A nanobody against a LysR family transcriptional regulator

The target, from Alphaproteobacteria, possibly a single domain of the protein: MLQHRQLEAFNAVMISGSTVRAAELMGVTQPAVSRLIAELEAAVRFGLFDRVRGRLVPTPEGKLFHREVEASFVGLDRLQNAAASIRDYGTGSIRIASLAAAGTVIVP

The starting nanobody: EVQLVESGGGQVETGGSLRLSCQASGSLAGIILVAWFRQRPGKEREFVATISFFFGFITYGSSVKGRFTISRDNAKSTVYLQMNSLKPEDTAVYYCYALSLRSESWGQGTQVTVSS

Predicted structure:
């Protein structure tokens, strides 16, 4: 089962470039980040990182998976925005700012 | 790209309180977490607190736990650090940091000085 903390750790390593930096950003220990990554790799059944000459390098599978993680977080953000818009529509009104974020649509 | 501006720093007496603000602007979609770091005189930069935007995880550095509170106001795109029971050891430049799905950003820092 994929877990939120694992996905956060994965993203932090992908962007910051190291488990040490990711641990600092998340306020946890480096072994905790390494464990979260190992657990995620076990759950997806492929490697996300290799060590190449002592450097942590994303695998091709890791890069592909990160795009899916990105899409999922964008999707969650869209759901949060949609929920706010739905609450506004419950009064019979439409807020132009929410529609502008989704595209150029103006409803009188 | 996210731009971060800290505010709320200043001078306060021991035992006092300050609230730091980190205002985010630019491309706000995809922010995963916001964190506060500080650099005390003569010391390396150290972790203070972090807040996860989607999953609600909050973590504090051991030296500030129980005294500092990180919080978020989504409507204003702002993260706060409420600092209570301040000590001279809390004197530092405080930096806001944002991690997104594609990049990382640092603020310019705000000075906090706690007098004896």
């Amino acid at each position: 089962m994929l877990q939120h903390r694992q996905l956060e750790a994965f993203n932090a390593v992908m962007i910051s470039g190291s488990t040490v930096r990711a641990a600092e950003l998340m306020g946890v220990t480096q072994p905790a980040v390494s464990r979260l990554i190992a657990e995620l790799e076990a759950a997806v059944r492929f490697g996300l990182f290799d060590r190449v000459r002592g450097r942590l390098v994303p695998t091709p599978e890791g890069k592909l998976f990160h795009r899916e993680v990105e899409a999922s977080f964008v999707g969650l953000d869209r759901l949060q925005n949609a929920a706010a818009s739905i609450r506004d529509y419950g009064t019979g009104s439409i807020r132009i700012a929410s529609l502008a974020a989704a595209g150029t649509v103006i409803v009188p | 790209e996210v731009q971060l501006v800290e505010s709320g720093g200043g001078q306060v007496e021991t035992g006092g309180s300050l609230r730091l603000s980190c205002q985010a602007s630019g491309s706000l979609a995809g922010i995963i977490l916001v964190a506060w770091f500080r650099q005390r005189p003569g010391k390396e930069r150290e972790f203070v607190a972090t807040i996860s935007f989607f999953f609600g995880f909050i973590t504090y550095g051991s030296s500030v736990k129980g005294r500092f509170t990180i919080s978020r106001d989504n409507a204003k795109s702002t993260v706060y650090l409420q600092m209570n029971s301040l000590k001279p050891e809390d004197t530092a430049v405080y930096y806001c940091y944002a991690l997104s799905l594609r990049s990382e950003s640092w603020g310019q820092g705000t000075q906090v000085t706690v007098s004896s």

The site was mostly helical. It offered hydrophobic target residues (A12, I15, L25, M26, F73), charged ones (R5, E8, R21, E24, E70, D77) and a loop glycine, G27. Numbering runs sequentially along each chain, and mutated positions always belong to the binder. All structures and effects came from comparing computed models, not from measurement. Each mutant was built on, and compared with, the best design so far, called the reference.

1. We begin with F to L at position 57, in CDR2, where the ring lay against target H4, R5 and E8. This was predicted to be deleterious. Leucine reached only R5, and binder F54 lost target D77 and Q80. The smaller side chain probably covered too little of the helix.

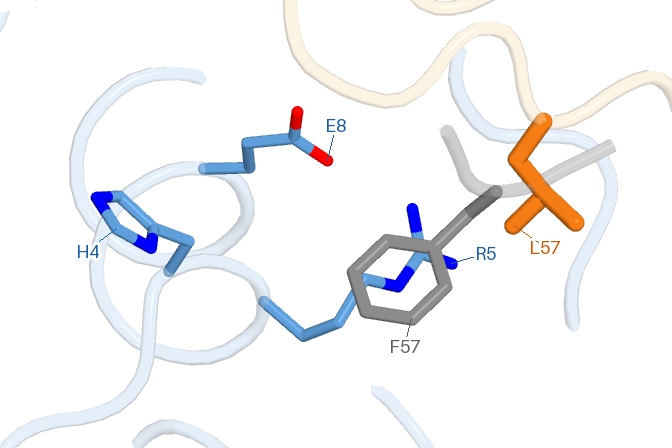
F to L at position 57 beside target H4, R5 and E8, with the old side chain gray, the new one orange and target residues blue. Only one of the repeated predictions is pictured each time, with dashes for its possible hydrogen bonds; only those that persist from model to model count as bonds in the text.

2. Next came F to L at position 55, which touched target H4, E8 and F73, and L to M at position 101, in CDR3, which touched target E70 and F73. The pair was predicted to be neutral, so the reference stayed. L55 kept only H4, while M101 added target N11, H66 and V69. Gain and loss may have cancelled.

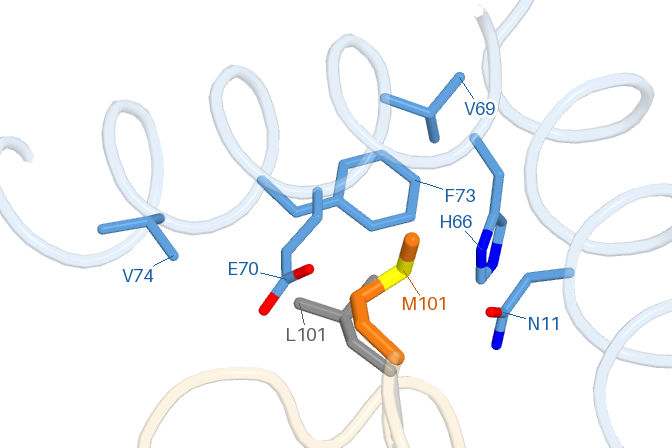
L to M at position 101, with target N11, H66, V69, E70 and F73.

3. T to D at position 59 changed a CDR2 residue resting on target G27. It was predicted to diminish binding severely, and no reliable complex emerged. A carboxylate may be costly to shield from water against that loop.

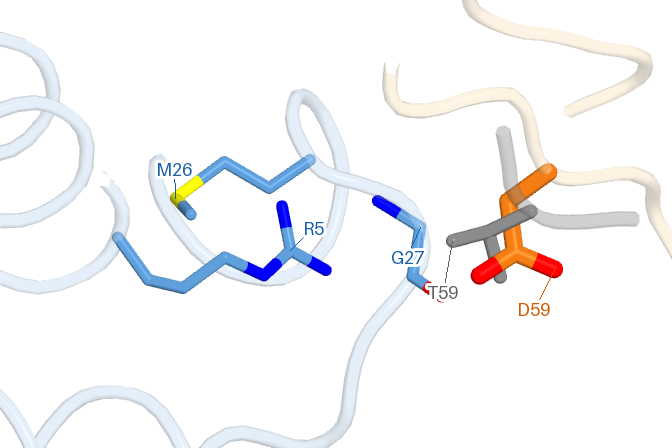
T to D at position 59, with target R5, M26 and G27.

4. In CDR3, Y to V at position 97 accompanied L to H at position 99. Both originals touched target L25, and L99 also met A12 and I15. The predicted effect was deleterious. Those contacts survived, although binder R102 stopped packing against target E70. A smaller residue and a more polar one may have suited this hydrophobic patch less well.

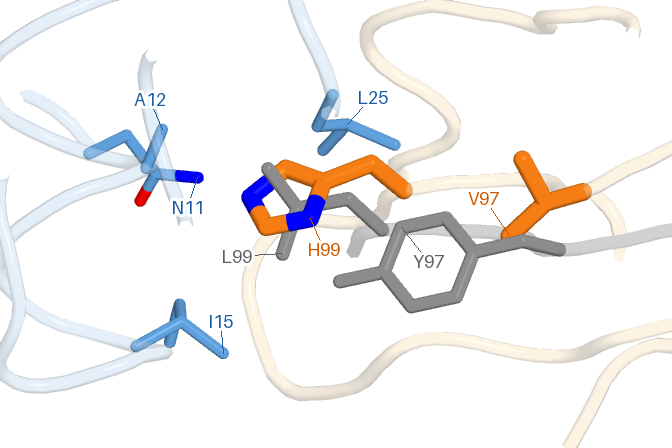
L to H at position 99 and Y to V at position 97, with target A12, I15 and L25.

5. This mutant combined F to K at position 54, previously against target F73, L76, D77 and Q80, with F to Y at position 57, against target H4, R5 and E8. It was predicted to boost binding and became the reference. K54 kept F73 and formed a salt bridge with D77, while Y57 kept R5 and E8. Charge pairing plausibly helped, though neither mutation was tested alone.

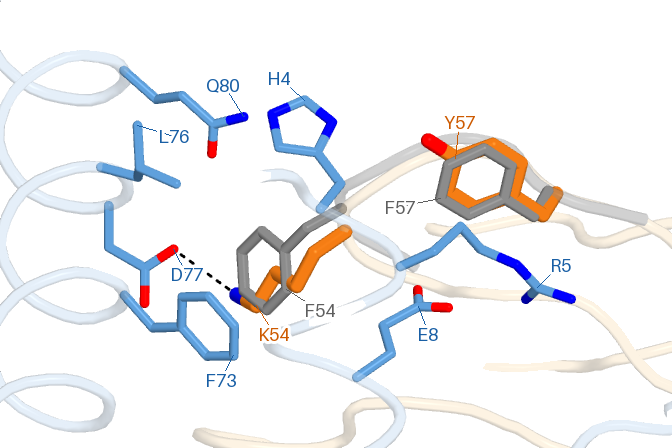
F to K at position 54 and F to Y at position 57, with target R5, E8, F73 and D77.

6. T to I at position 50, a CDR2 hydrogen-bond partner of the target L25 backbone, came with K to R at position 54, the partner of target D77. The pair was predicted to be strongly deleterious, leaving the placement uncertain. Arginine preserves the charge, so the missing hydroxyl is one suspect, but its different shape could also matter.

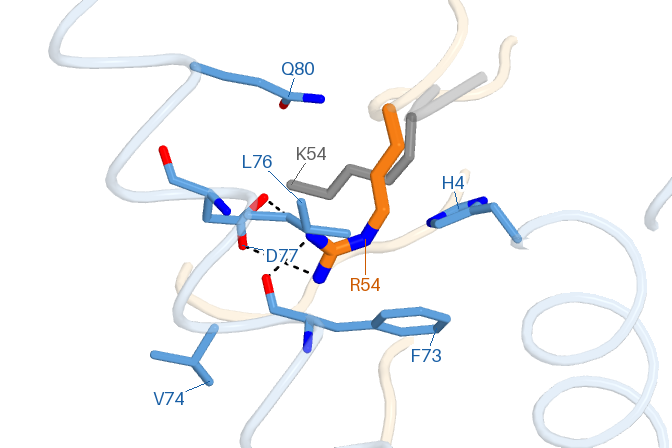
K to R at position 54, with target F73, D77 and Q80.

7. S to G at position 52 replaced a residue hydrogen-bonded to target E8, and L to Y at position 99 replaced one against target A12, I15 and L25. Predicted binding fell sharply, with no trustworthy pose. The lost hydroxyl or crowding by the ring could be responsible.

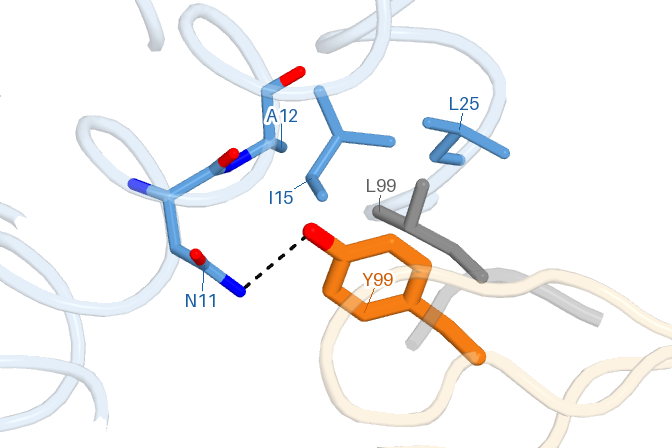
L to Y at position 99, with target A12, I15 and L25.

8. L to Y at position 33, in CDR1, altered a residue that only grazed target L25 and M26. This was predicted to be beneficial and was carried forward. Y33 packed against target E8 and L25 and hydrogen-bonded to E8. Binder Y57 gained a hydrogen bond to target R5, and framework F37 shifted toward target R21. The ring probably filled space that leucine had left open.

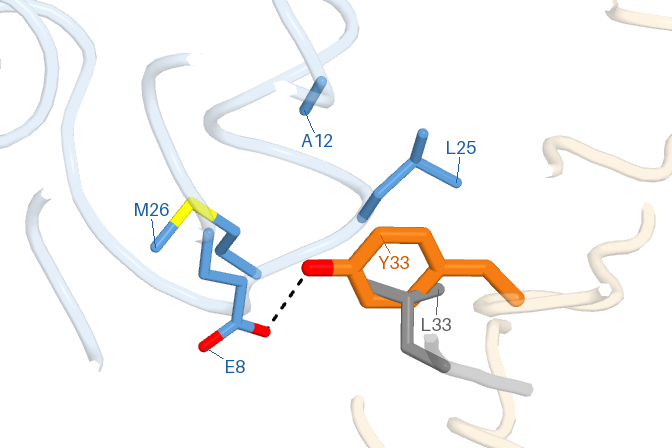
L to Y at position 33, with target E8, L25 and M26.

9. T to P at position 50, against target L25, was paired with E to S at position 104, a CDR3 residue salt-bridged to target R21. Together they were predicted to diminish binding greatly, and the model found no convincing arrangement. Proline may distort the strand, and serine cannot supply the charge.

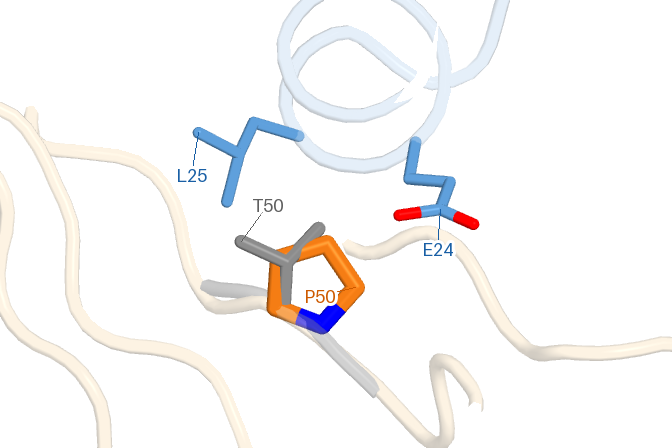
T to P at position 50, overlaid on the earlier pose, with target E24 and L25.

10. Y to K at position 57, which hydrogen-bonded to target R5 and E8, came with S to D at position 103, which brushed target I15. The prediction was neutral, and neither was kept. K57 hydrogen-bonded to the target M26 backbone, perhaps offsetting its unfavorable closeness to the positive R5. D103 remained peripheral.

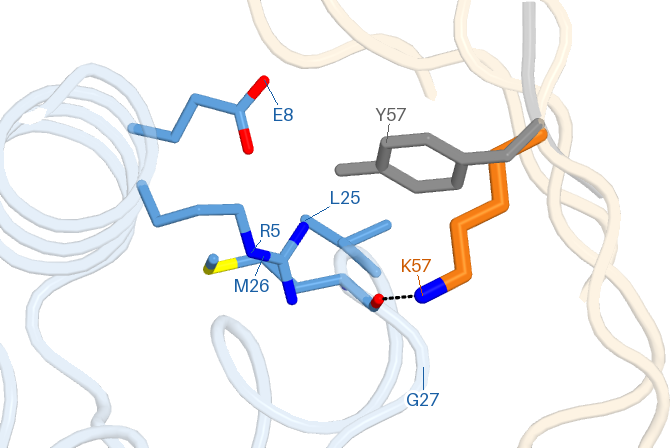
Y to K at position 57, with target R5, E8 and M26.

11. Then came F to S at position 55, against target H4, E8 and F73, and L to R at position 99, against target A12, I15, S16 and L25. A strongly deleterious effect was predicted, without a dependable pose. Both mutations put polar groups where hydrophobic packing had been, a likely cost.

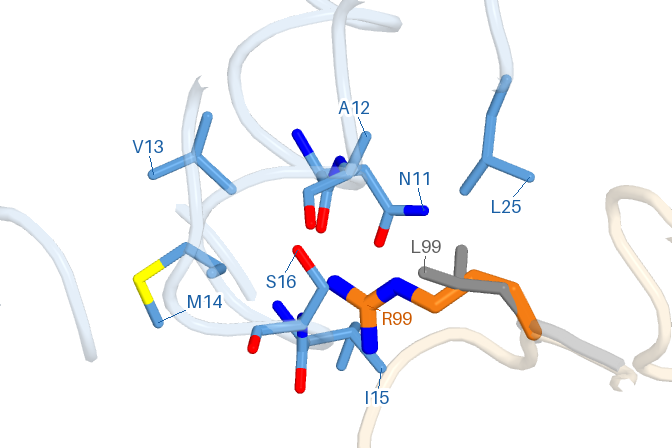
L to R at position 99, overlaid on the earlier pose, with target A12, I15, S16 and L25.

12. F to Y at position 55, amid target H4, E8 and F73, joined E to R at position 104, the partner of target R21. This was predicted to diminish binding drastically, and the binder had no well-defined position. Repulsion from R21 is plausible, though the added hydroxyl cannot be cleared.

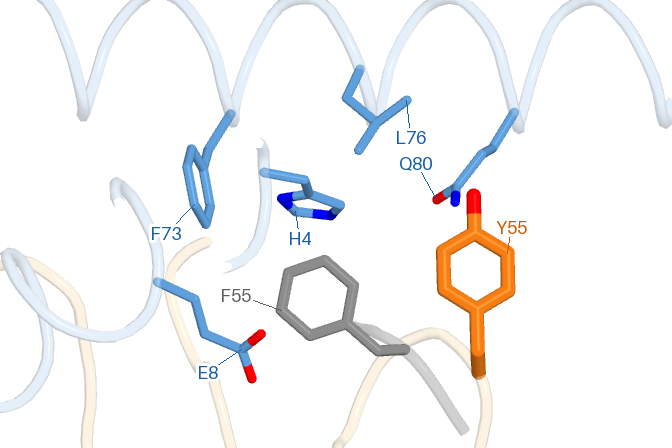
F to Y at position 55, overlaid on the earlier pose, with target H4, E8 and F73.

13. Y to W at position 97, against target R21 and L25, was combined with R to Y at position 102, salt-bridged to target E70. The mutant was predicted to be highly deleterious and could not be placed reliably. Tryptophan may have been too bulky, and tyrosine gave up the charge pair.

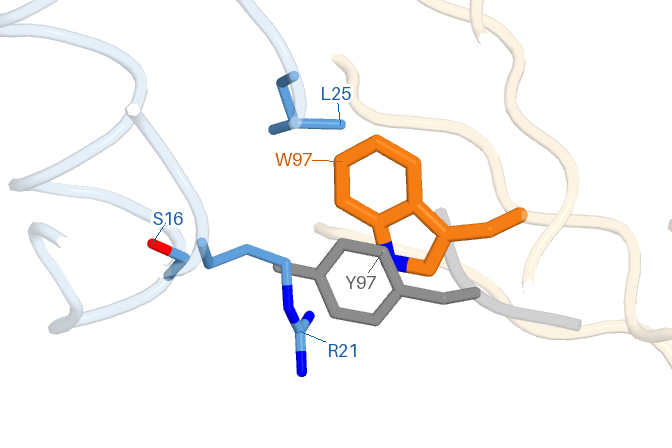
Y to W at position 97, with target S16, R21 and L25.

14. Two CDR2 threonines changed: T to F at position 50, on target L25, and T to G at position 59, on target G27. Predicted binding dropped steeply, with no credible complex. A ring might crowd the first site, while glycine would strip packing from the second.

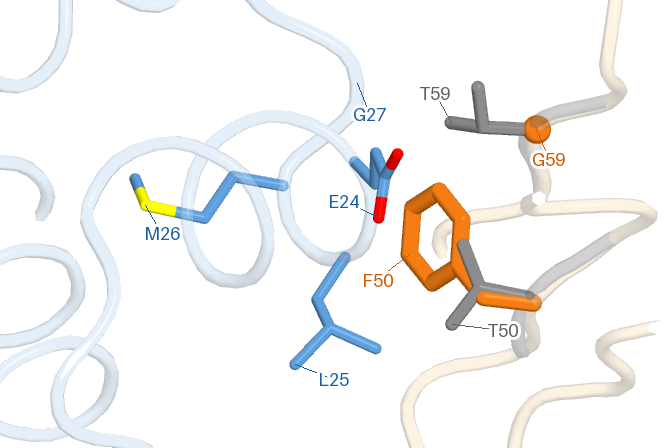
T to F at position 50 and T to G at position 59, overlaid on the earlier pose, with target L25, M26 and G27.

15. L to K at position 101 replaced a residue lying on target E70 and F73. It was predicted to diminish binding. Lysine kept both and reached target V74, but made no salt bridge, and binder F55 lost F73. This spot seems to prefer an uncharged side chain despite the nearby acid.

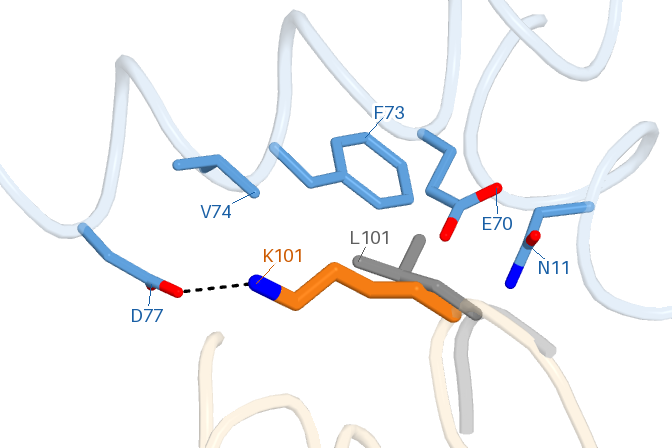
L to K at position 101, with target E70, F73 and V74.

16. I to L at position 32, a CDR1 contact of target F73, accompanied Y to K at position 57, bonded to target R5 and E8. This was predicted to be neutral and was not adopted. L32 kept F73, and K57 again found the target M26 backbone, possibly compensating for tyrosine's lost hydrogen bonds.

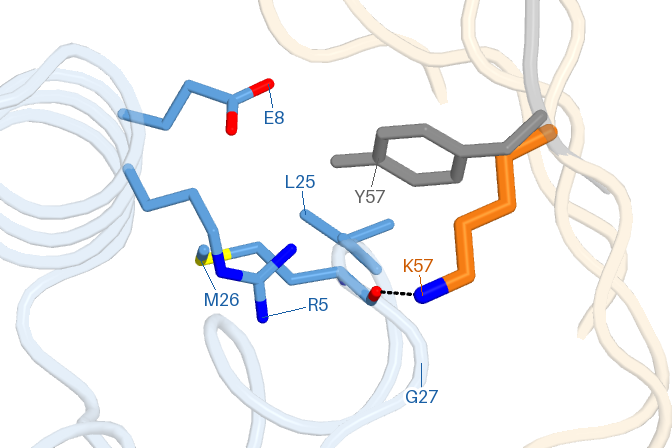
Y to K at position 57, with target R5, E8 and M26.

17. Y to S at position 57, which touched target R5, E8 and M26, came with S to G at position 103, at the fringe of target I15. The outcome was predicted to be deleterious. S57 held no stable contact, and binder K54 and F55 lost target F73. Serine was probably too short, though glycine may also have loosened CDR3.

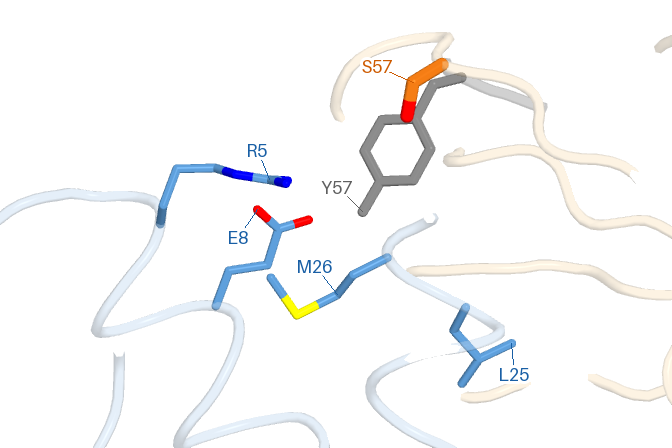
Y to S at position 57, with target R5, E8 and M26.

18. Y to R at position 57, bonded to target R5 and E8, was paired with Y to Q at position 97, against target R21 and L25. They were predicted to diminish binding substantially. R57 sat near the like-charged R5 without lysine's backbone bond, and Q97 scarcely reached L25. Repulsion and lost packing may both have contributed.

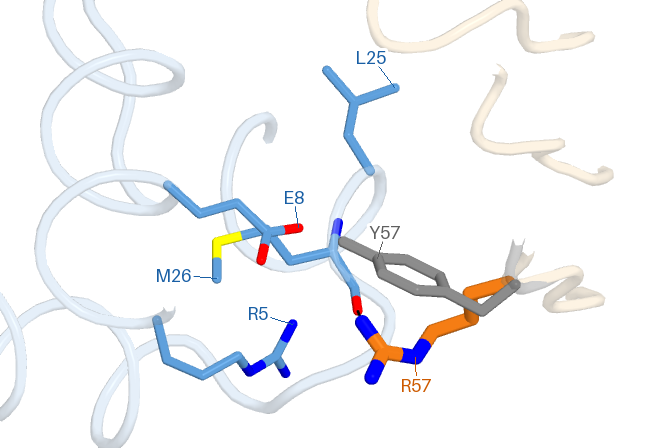
Y to R at position 57, with target R5, E8 and M26.

19. In CDR1, I to M at position 32, on target F73, joined Y to F at position 33, which touched target L25 and hydrogen-bonded to E8. The pair was predicted to boost binding and became the reference. M32 kept F73, F33 lay on target L25 and M26, and binder S100 gained a backbone hydrogen bond to target N11. The hydroxyl was apparently dispensable, but the credit cannot be divided.

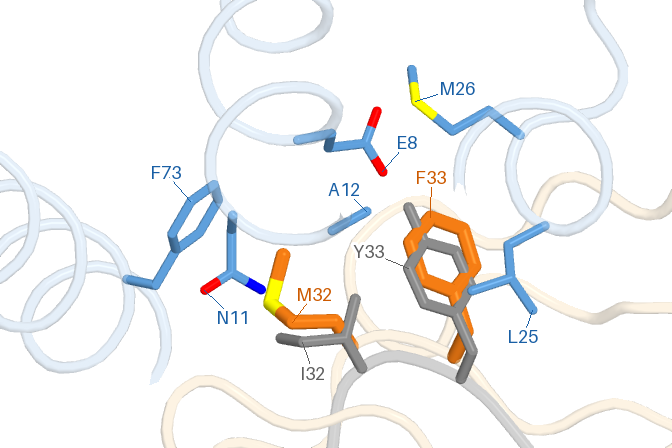
Y to F at position 33 and I to M at position 32, with target E8, L25, M26 and F73.

Mutant 19 was the best overall, carrying M32, F33, K54 and Y57. It had a confidently modelled interface and was predicted to bind far better than the start.

Its sequence: EVQLVESGGGQVETGGSLRLSCQASGSLAGIMFVAWFRQRPGKEREFVATISFKFGYITYGSSVKGRFTISRDNAKSTVYLQMNSLKPEDTAVYYCYALSLRSESWGQGTQVTVSS

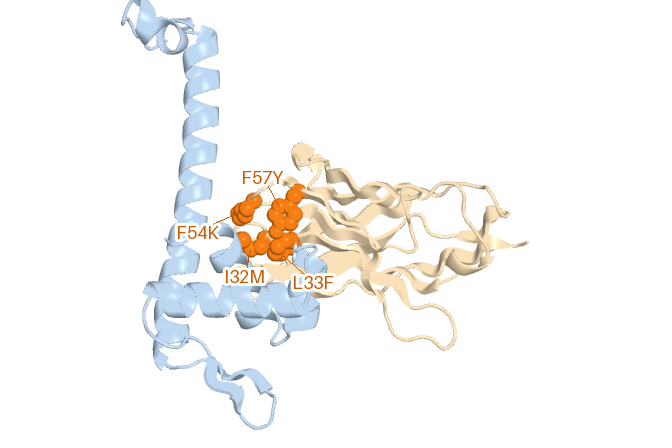
The final complex, with the target pale blue, the binder pale orange and side chains differing from the start as orange spheres.

So what does this target want? The predictions favored a hydrophobic center: an aromatic ring at binder position 33 over target L25 and M26, binder Y97 and L99 around the same L25, and nonpolar side chains at positions 32, 55 and 101 around target F73. Position 57 needed reach, with tyrosine bonding to target R5 and E8 and lysine tolerated. Around this, the favored design paired binder K54, R102 and E104 with target D77, E70 and R21, respectively, and kept small threonines at positions 50 and 59 against target L25 and G27.

The clearest things to avoid, each tested alone, were aspartate at position 59, lysine at 101 and leucine in place of the ring at 57. The predictions also disfavored replacing binder T50, Y97 or L99, or breaking the salt bridges at 102 and 104, although those warnings rest on paired mutations.